Scientist: Which surface of the target, a HIT domain-containing protein from an Actinomycetes bacterium, does this nanobody cover?

The target sequence is MLAREGEHVAKGDGFVAIRDINPQADVHLLVLPERHVDTFRDVSAFTPDESSRMLAFIADTARQAGLEDYRVIVNAGAGAGQTVFHLHWHILGWTGGDAPGMVGV

The starting nanobody is QVQLQESGGGLVQAGGSLRLSCAASGTISGYYVWGWYRQAPGKQREWVAGILTGSGGSYADFVKGRFTISRDNAKNTVFLQMNSLKPEDTAVYYCNRPLIARSGRPAPWGKGTQVTVSS

The two are predicted to dock like this:
Amino acid sequence: MLAREGEHVAKGDGFVAIRDINPQADVHLLVLPERHVDTFRDVSAFTPDESSRMLAFIADTARQAGLEDYRVIVNAGAGAGQTVFHLHWHILGWTGGDAPGMVGV
Amino acid sequence: QVQLQESGGGLVQAGGSLRLSCAASGTISGYYVWGWYRQAPGKQREWVAGILTGSGGSYADFVKGRFTISRDNAKNTVFLQMNSLKPEDTAVYYCNRPLIARSGRPAPWGKGTQVTVSS
Repeated sequence: MLAREGEHVAKGDGFVAIRDINPQADVHLLVLPERHVDTFRDVSAFTPDESSRMLAFIADTARQAGLEDYRVIVNAGAGAGQTVFHLHWHILGWTGGDAPGMVGV
Repeated sequence: QVQLQESGGGLVQAGGSLRLSCAASGTISGYYVWGWYRQAPGKQREWVAGILTGSGGSYADFVKGRFTISRDNAKNTVFLQMNSLKPEDTAVYYCNRPLIARSGRPAPWGKGTQVTVSS
């Protein structure tokens, strides 16, 4: 069941969801395509079908994690805080109160 | 600190093959992309191929069908099998293993391994 490296909370349709090892919220998940895409600027390389599946996978991941209200963040480029150049979306949920105005992702 | 060492480069005729190796000195928990990059003189470093944790390999369009990335977990090593080499593949090849996380950082770049493809 568990691999020695990496553990995912969901996987399918060309996407994977994992827990961020440096969480900035009560629930902090990452969704990423399995294929290599550097940044959000490059999503024009997706077909409409891939784009739809990515958004659906993000929403399904939040739902399966039990989140009713959540924040979705993507950083595009180093100047916006992207440190790893493989496209990934942050899903952030707070179970003990209201979300903060800003989060450091 | 994880250290990565590339090897297996050399001089080869166009149409030939080489197999690059990248050995890591440690492991990390989480999801990462263990990948190959290359840099030709006067050009920026570019991604060539990679393995995302738990997935198969993915490839840049310019090498698809010719290169194969694979991993030996027991040896903590990733390989790049390069077939049908072209002079345009001439470059220094580097490996790196960035962690997918909020504060993930790629490992420092190594010296790389030179690949030279003669016509």

Colleague: It covers strands bearing the target's hydrophobic I18 and L32, and surrounding loops with acidic E5, D20 and E34 and several histidines. Numbering is sequential along each chain, not an antibody scheme. All structures and binding effects here come from prediction rather than measurement.

Scientist: Would Y32→V, in the binder's CDR1, be worth keeping?

Colleague: No, predicted binding declines. Y32 rests against the target's E5, and the smaller, branched valine yields no reliable pose. The starting design remains the reference, our best so far.

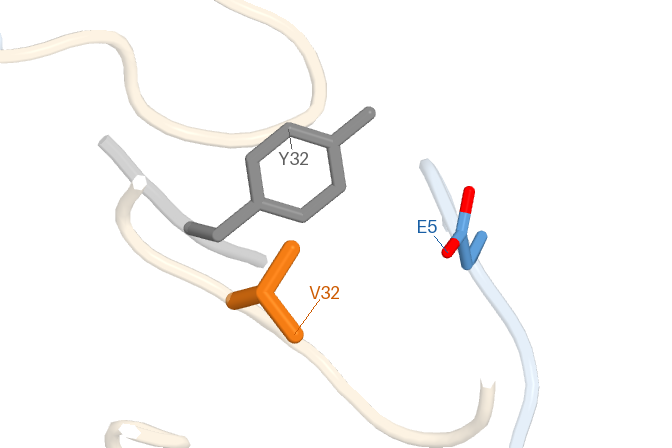
Y32→V beside target E5, with the old side chain gray, the new one orange and target residues blue. Here and below, any dashes link polar atoms that lie close in one sampled model; the discussion ignores those that don't recur across predictions.

Scientist: Does Y32→N help or hurt?

Colleague: It hurts predicted binding, again leaving the pose uncertain. Neither a small hydrophobic nor a small polar residue replaces tyrosine, so its ring may support the E5 contact or the loop itself.

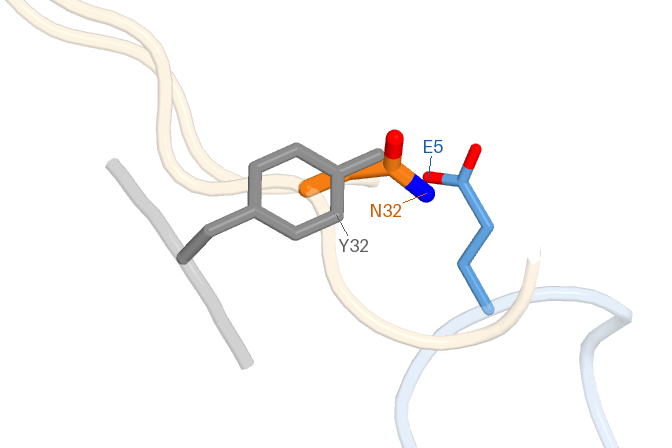
Y32→N overlaid on the reference pose near target E5.

Scientist: What is expected of R102→S in CDR3?

Colleague: Likely improved binding, so this becomes the reference. Arginine lies against the target's Q24, H28 and V105 and hydrogen-bonds to target G104. Serine gives those up but keeps the backbone bond to D20, adding a side-chain bond to D20 and a backbone bond to N22. A short polar residue seems to seat the loop better.

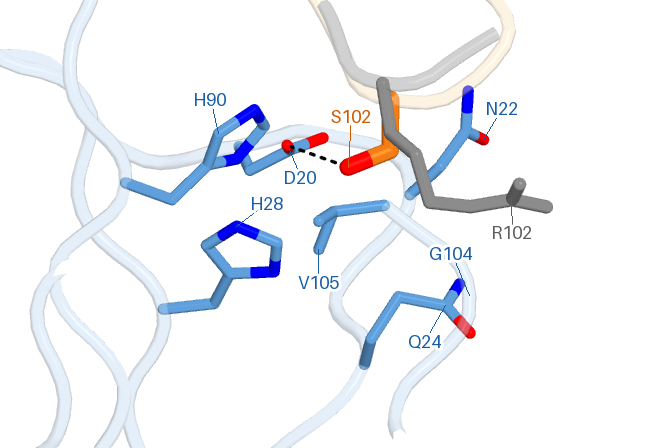
R102→S among target D20, N22, Q24 and H28.

Scientist: Will L52→K in CDR2 engage the target more strongly?

Colleague: No, far less strongly in the prediction, with no dependable pose. Leucine packs against the target's L32 and E34. Lysine might pair with the glutamate, but probably puts charge where nonpolar packing is needed.

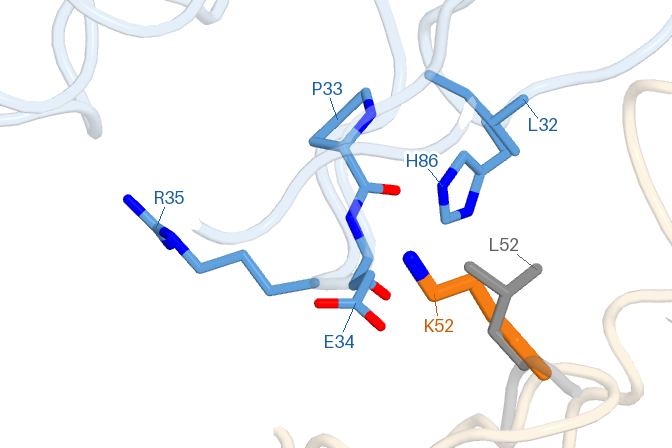
L52→K overlaid on the reference pose near target L32, E34 and H86.

Scientist: Does I28→F in CDR1 make the association less stable?

Colleague: No, computed stability is about the same. Isoleucine has no steady contact, and phenylalanine bonds to the target's R4 only through the backbone, which needs no ring. The reference stays.

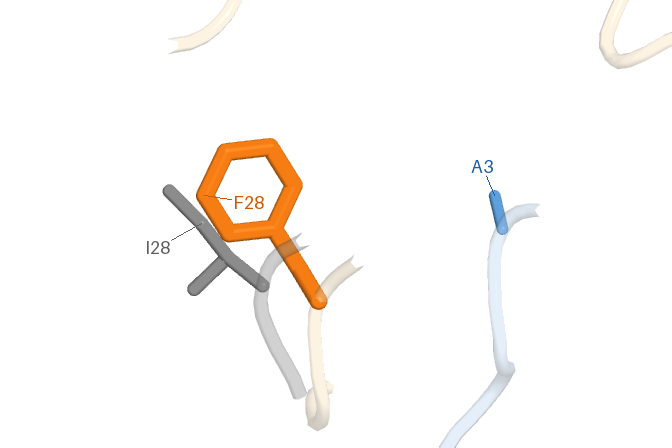
I28→F near target A3.

Scientist: Would A101→Y in CDR3 be worth adopting?

Colleague: Not especially; predicted binding barely changes. Alanine already touches the target's I21, and tyrosine also reaches N22. Gains elsewhere may be offset by losses, including binder I100's packing against target I18.

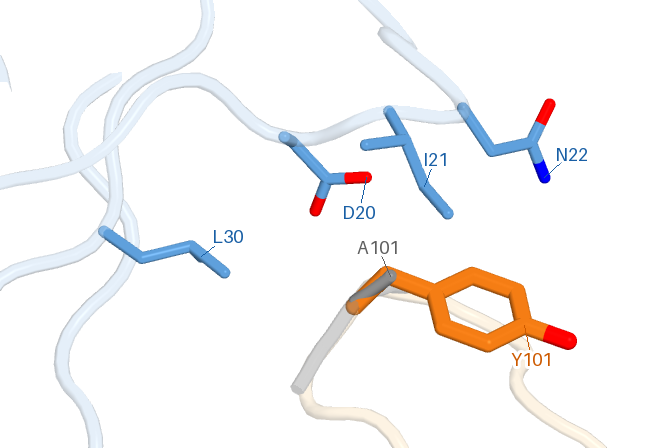
A101→Y beside target I21 and N22.

Scientist: Do T53→A, G54→R and S55→R together in CDR2 help or hurt?

Colleague: They hurt predicted binding badly, and no convincing pose emerges. In the reference, T53 touches the target's G6, G54's backbone bonds to K11, and S55 bonds to E34. Two arginines may crowd this turn, but no single mutation can be blamed.

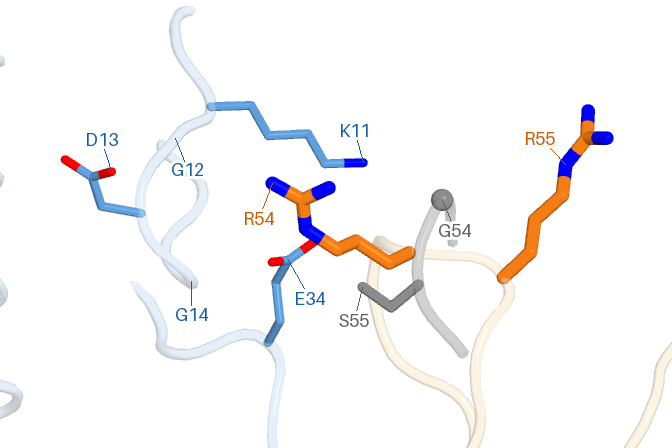
G54→R and S55→R overlaid on the reference pose near target K11 and E34.

Scientist: How should I100→Y in CDR3 compare with the reference?

Colleague: Binding is likely much impaired. Isoleucine sits against the target's I18, while tyrosine gives no trustworthy pose. This hydrophobic spot may lack room for a ring with a polar tip.

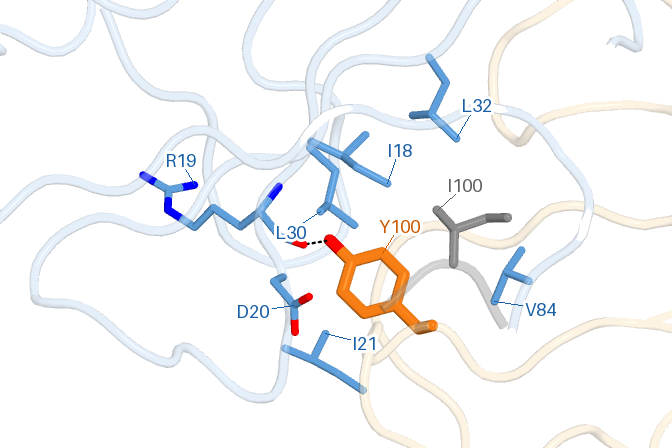
I100→Y near target I18, L30, L32 and V84.

Scientist: Will T27→I, G30→S and Y32→F in CDR1 strengthen engagement?

Colleague: No, the prediction is weaker binding. Position 30 goes from grazing the target's E5 to packing against I21, while 27 and 32 have no steady contact before or after. Binder I100 loses target I18, which may contribute, but the mutations' effects cannot be separated.

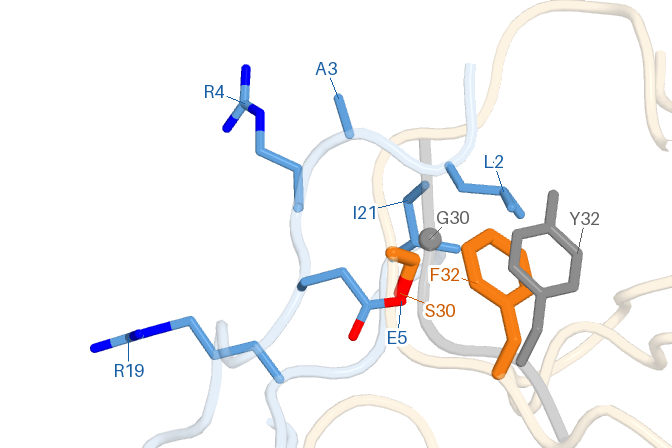
G30→S and Y32→F near target E5 and I21.

Scientist: Does the binder's G104→S, in CDR3, destabilize the association?

Colleague: No, it is predicted to become more stable, making this the new reference. Both residues form a backbone hydrogen bond with the target's T83, so the local contacts don't explain the gain. Serine may restrain a flexible loop.

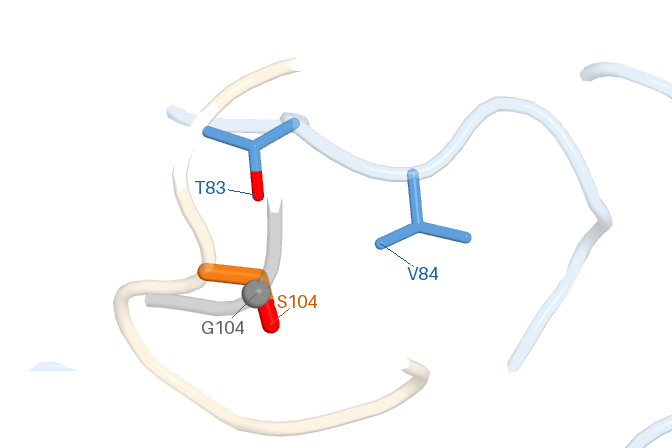
Binder G104→S beside target T83 and V84.

Scientist: Would T53→S be worth keeping?

Colleague: Not especially; expected binding hardly moves, so the reference stands. Serine stays against the target's E5 and trades packing on G6 for a backbone bond to H8. Threonine's methyl appears dispensable.

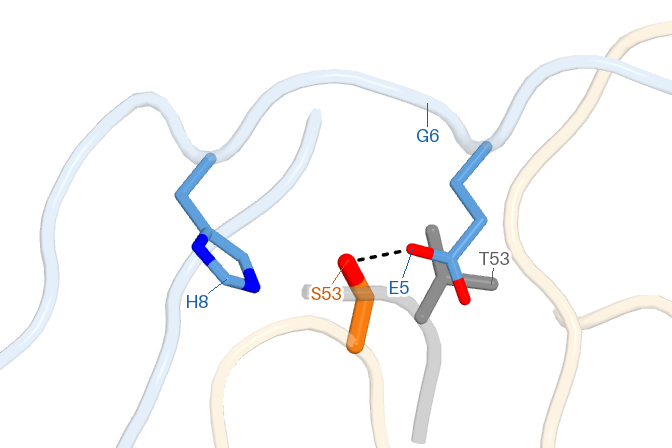
T53→S near target E5, G6 and H8.

Scientist: Do L52→K, S55→N and S102→L help or hurt?

Colleague: They hurt greatly in the prediction, leaving no credible pose. They alter L52's packing against the target's L32, E34 and H86, S55's bond to E34, and S102's bonds to D20 and N22. L52→K was already damaging alone, so the other two cannot be judged.

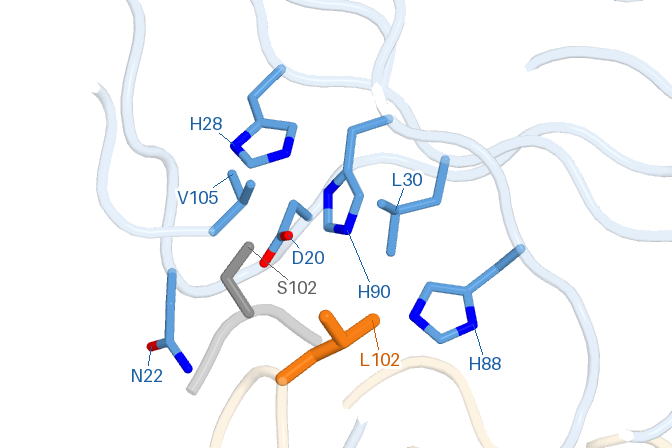
S102→L overlaid on the reference pose near target D20, N22 and H28.

Scientist: What is the expected outcome of G30→P in CDR1?

Colleague: Binding is likely far poorer. Glycine makes a backbone hydrogen bond with the target's G6, whereas proline only brushes E5 and I21. Proline lacks an amide hydrogen and restricts the backbone, either of which could cost that bond.

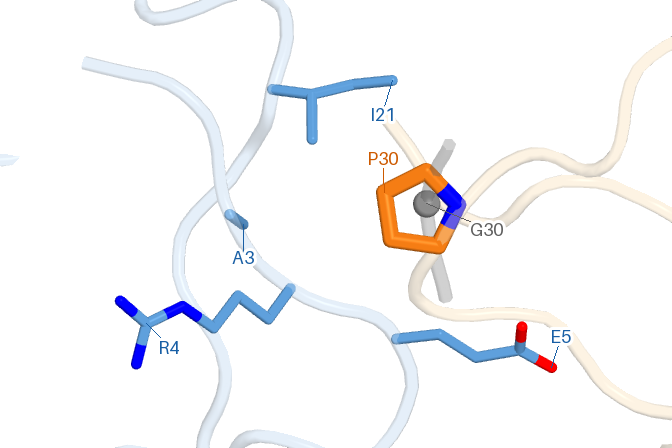
G30→P near target E5 and I21.

Scientist: Will Y31→E, G54→L and S104→K, one in each CDR, strengthen engagement?

Colleague: No, predicted engagement is much weaker and the pose unresolved. Y31 lies against the target's G6, H8 and I18 and hydrogen-bonds to H8, while binder G54 and S104 bond to K11 and T83. Trading a ring for a charge beside I18 could be costly, but any of the three may be responsible.

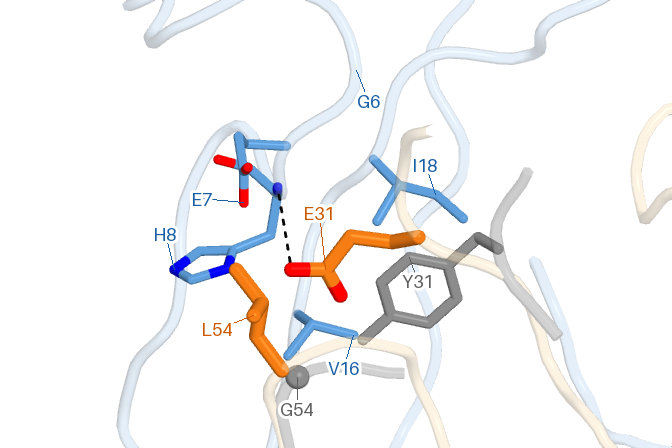
Y31→E and G54→L with target G6, H8, V16 and I18.

Scientist: Does T53→N make the association less stable?

Colleague: No, modelled stability is similar, and the reference holds. Packing against the target's E5 and G6 gives way to hydrogen bonds with G6 and H8. Small polar residues seem interchangeable here.

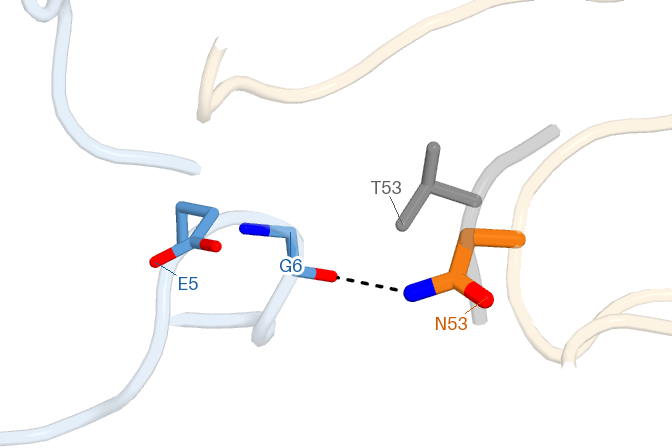
T53→N beside target E5 and G6.

Scientist: Would L99→Q in CDR3 be worth adopting?

Colleague: Yes, predicted binding improves, and it becomes the reference. Leucine packs against the target's I21, yet glutamine only skims I21 and V84. Meanwhile, binder I28 meets target E5, and G30 gains backbone bonds to A3 and R4. The benefit may come from that rearrangement.

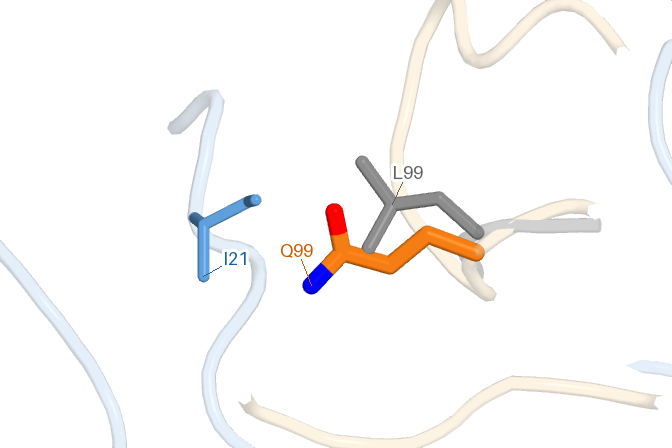
L99→Q beside target I21.

Scientist: Do T53→S in CDR2, with P98→G and S103→G in CDR3, help or hurt?

Colleague: They help predicted binding and are kept. Position 98 loosens its packing against the target's V84, and 53 and 103 lose their faint contacts. Those recent CDR1 contacts vanish, but binder W47 gains a hydrogen bond to target H36, S104 adds one to T83, and Q99 settles against I21. Glycines may let CDR3 adjust. T53→S alone changed little earlier, but credit belongs to the combination.

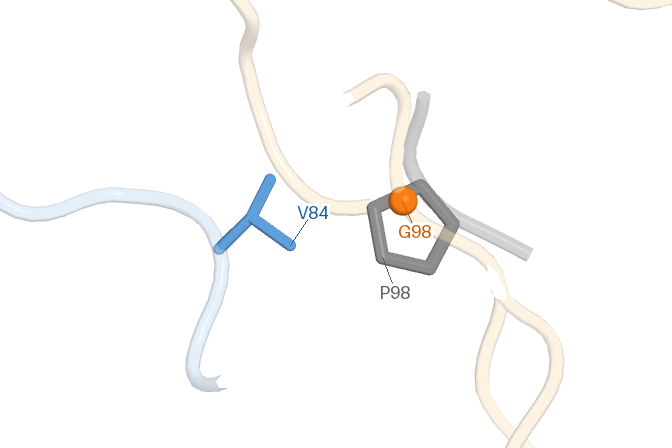
P98→G beside target V84.

Scientist: Which design is best overall?

Colleague: That variant, carrying T53→S, P98→G, L99→Q, R102→S, S103→G and G104→S. It is predicted to bind far better than the start, with a confidently modelled interface.

Its sequence is QVQLQESGGGLVQAGGSLRLSCAASGTISGYYVWGWYRQAPGKQREWVAGILSGSGGSYADFVKGRFTISRDNAKNTVFLQMNSLKPEDTAVYYCNRGQIASGSRPAPWGKGTQVTVSS

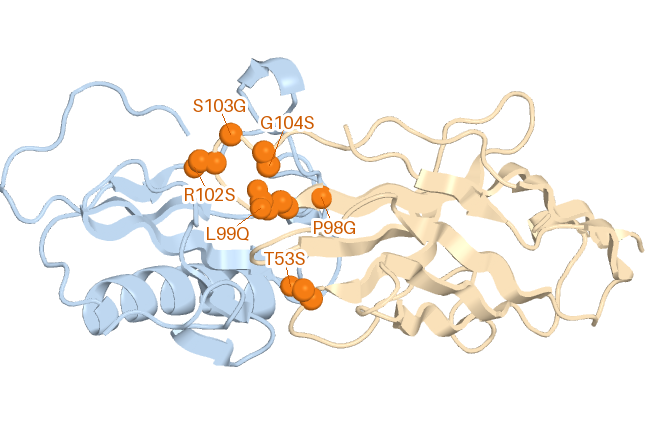
The final complex, with the target pale blue, the binder pale orange and side chains that differ from the start as orange spheres.

Scientist: So what does this target want from a binder?

Colleague: The predictions favor aliphatic side chains at binder 52 and 100, against the target's L32 and I18, with Y31 covering H8 and I18 and framework W47 meeting H36. Around these, they favor small hydrogen-bonding residues: serine at 55 for target E34, at 102 for D20 and N22, and at 104 for T83. Glutamine suits 99, glycines at 98 and 103 work in combination, and 53 accepts several small polar residues. They disfavor lysine at 52, tyrosine at 100, proline at 30, valine or asparagine at 32, and probably bulky residues at 54 and 55, though those appear only alongside other mutations.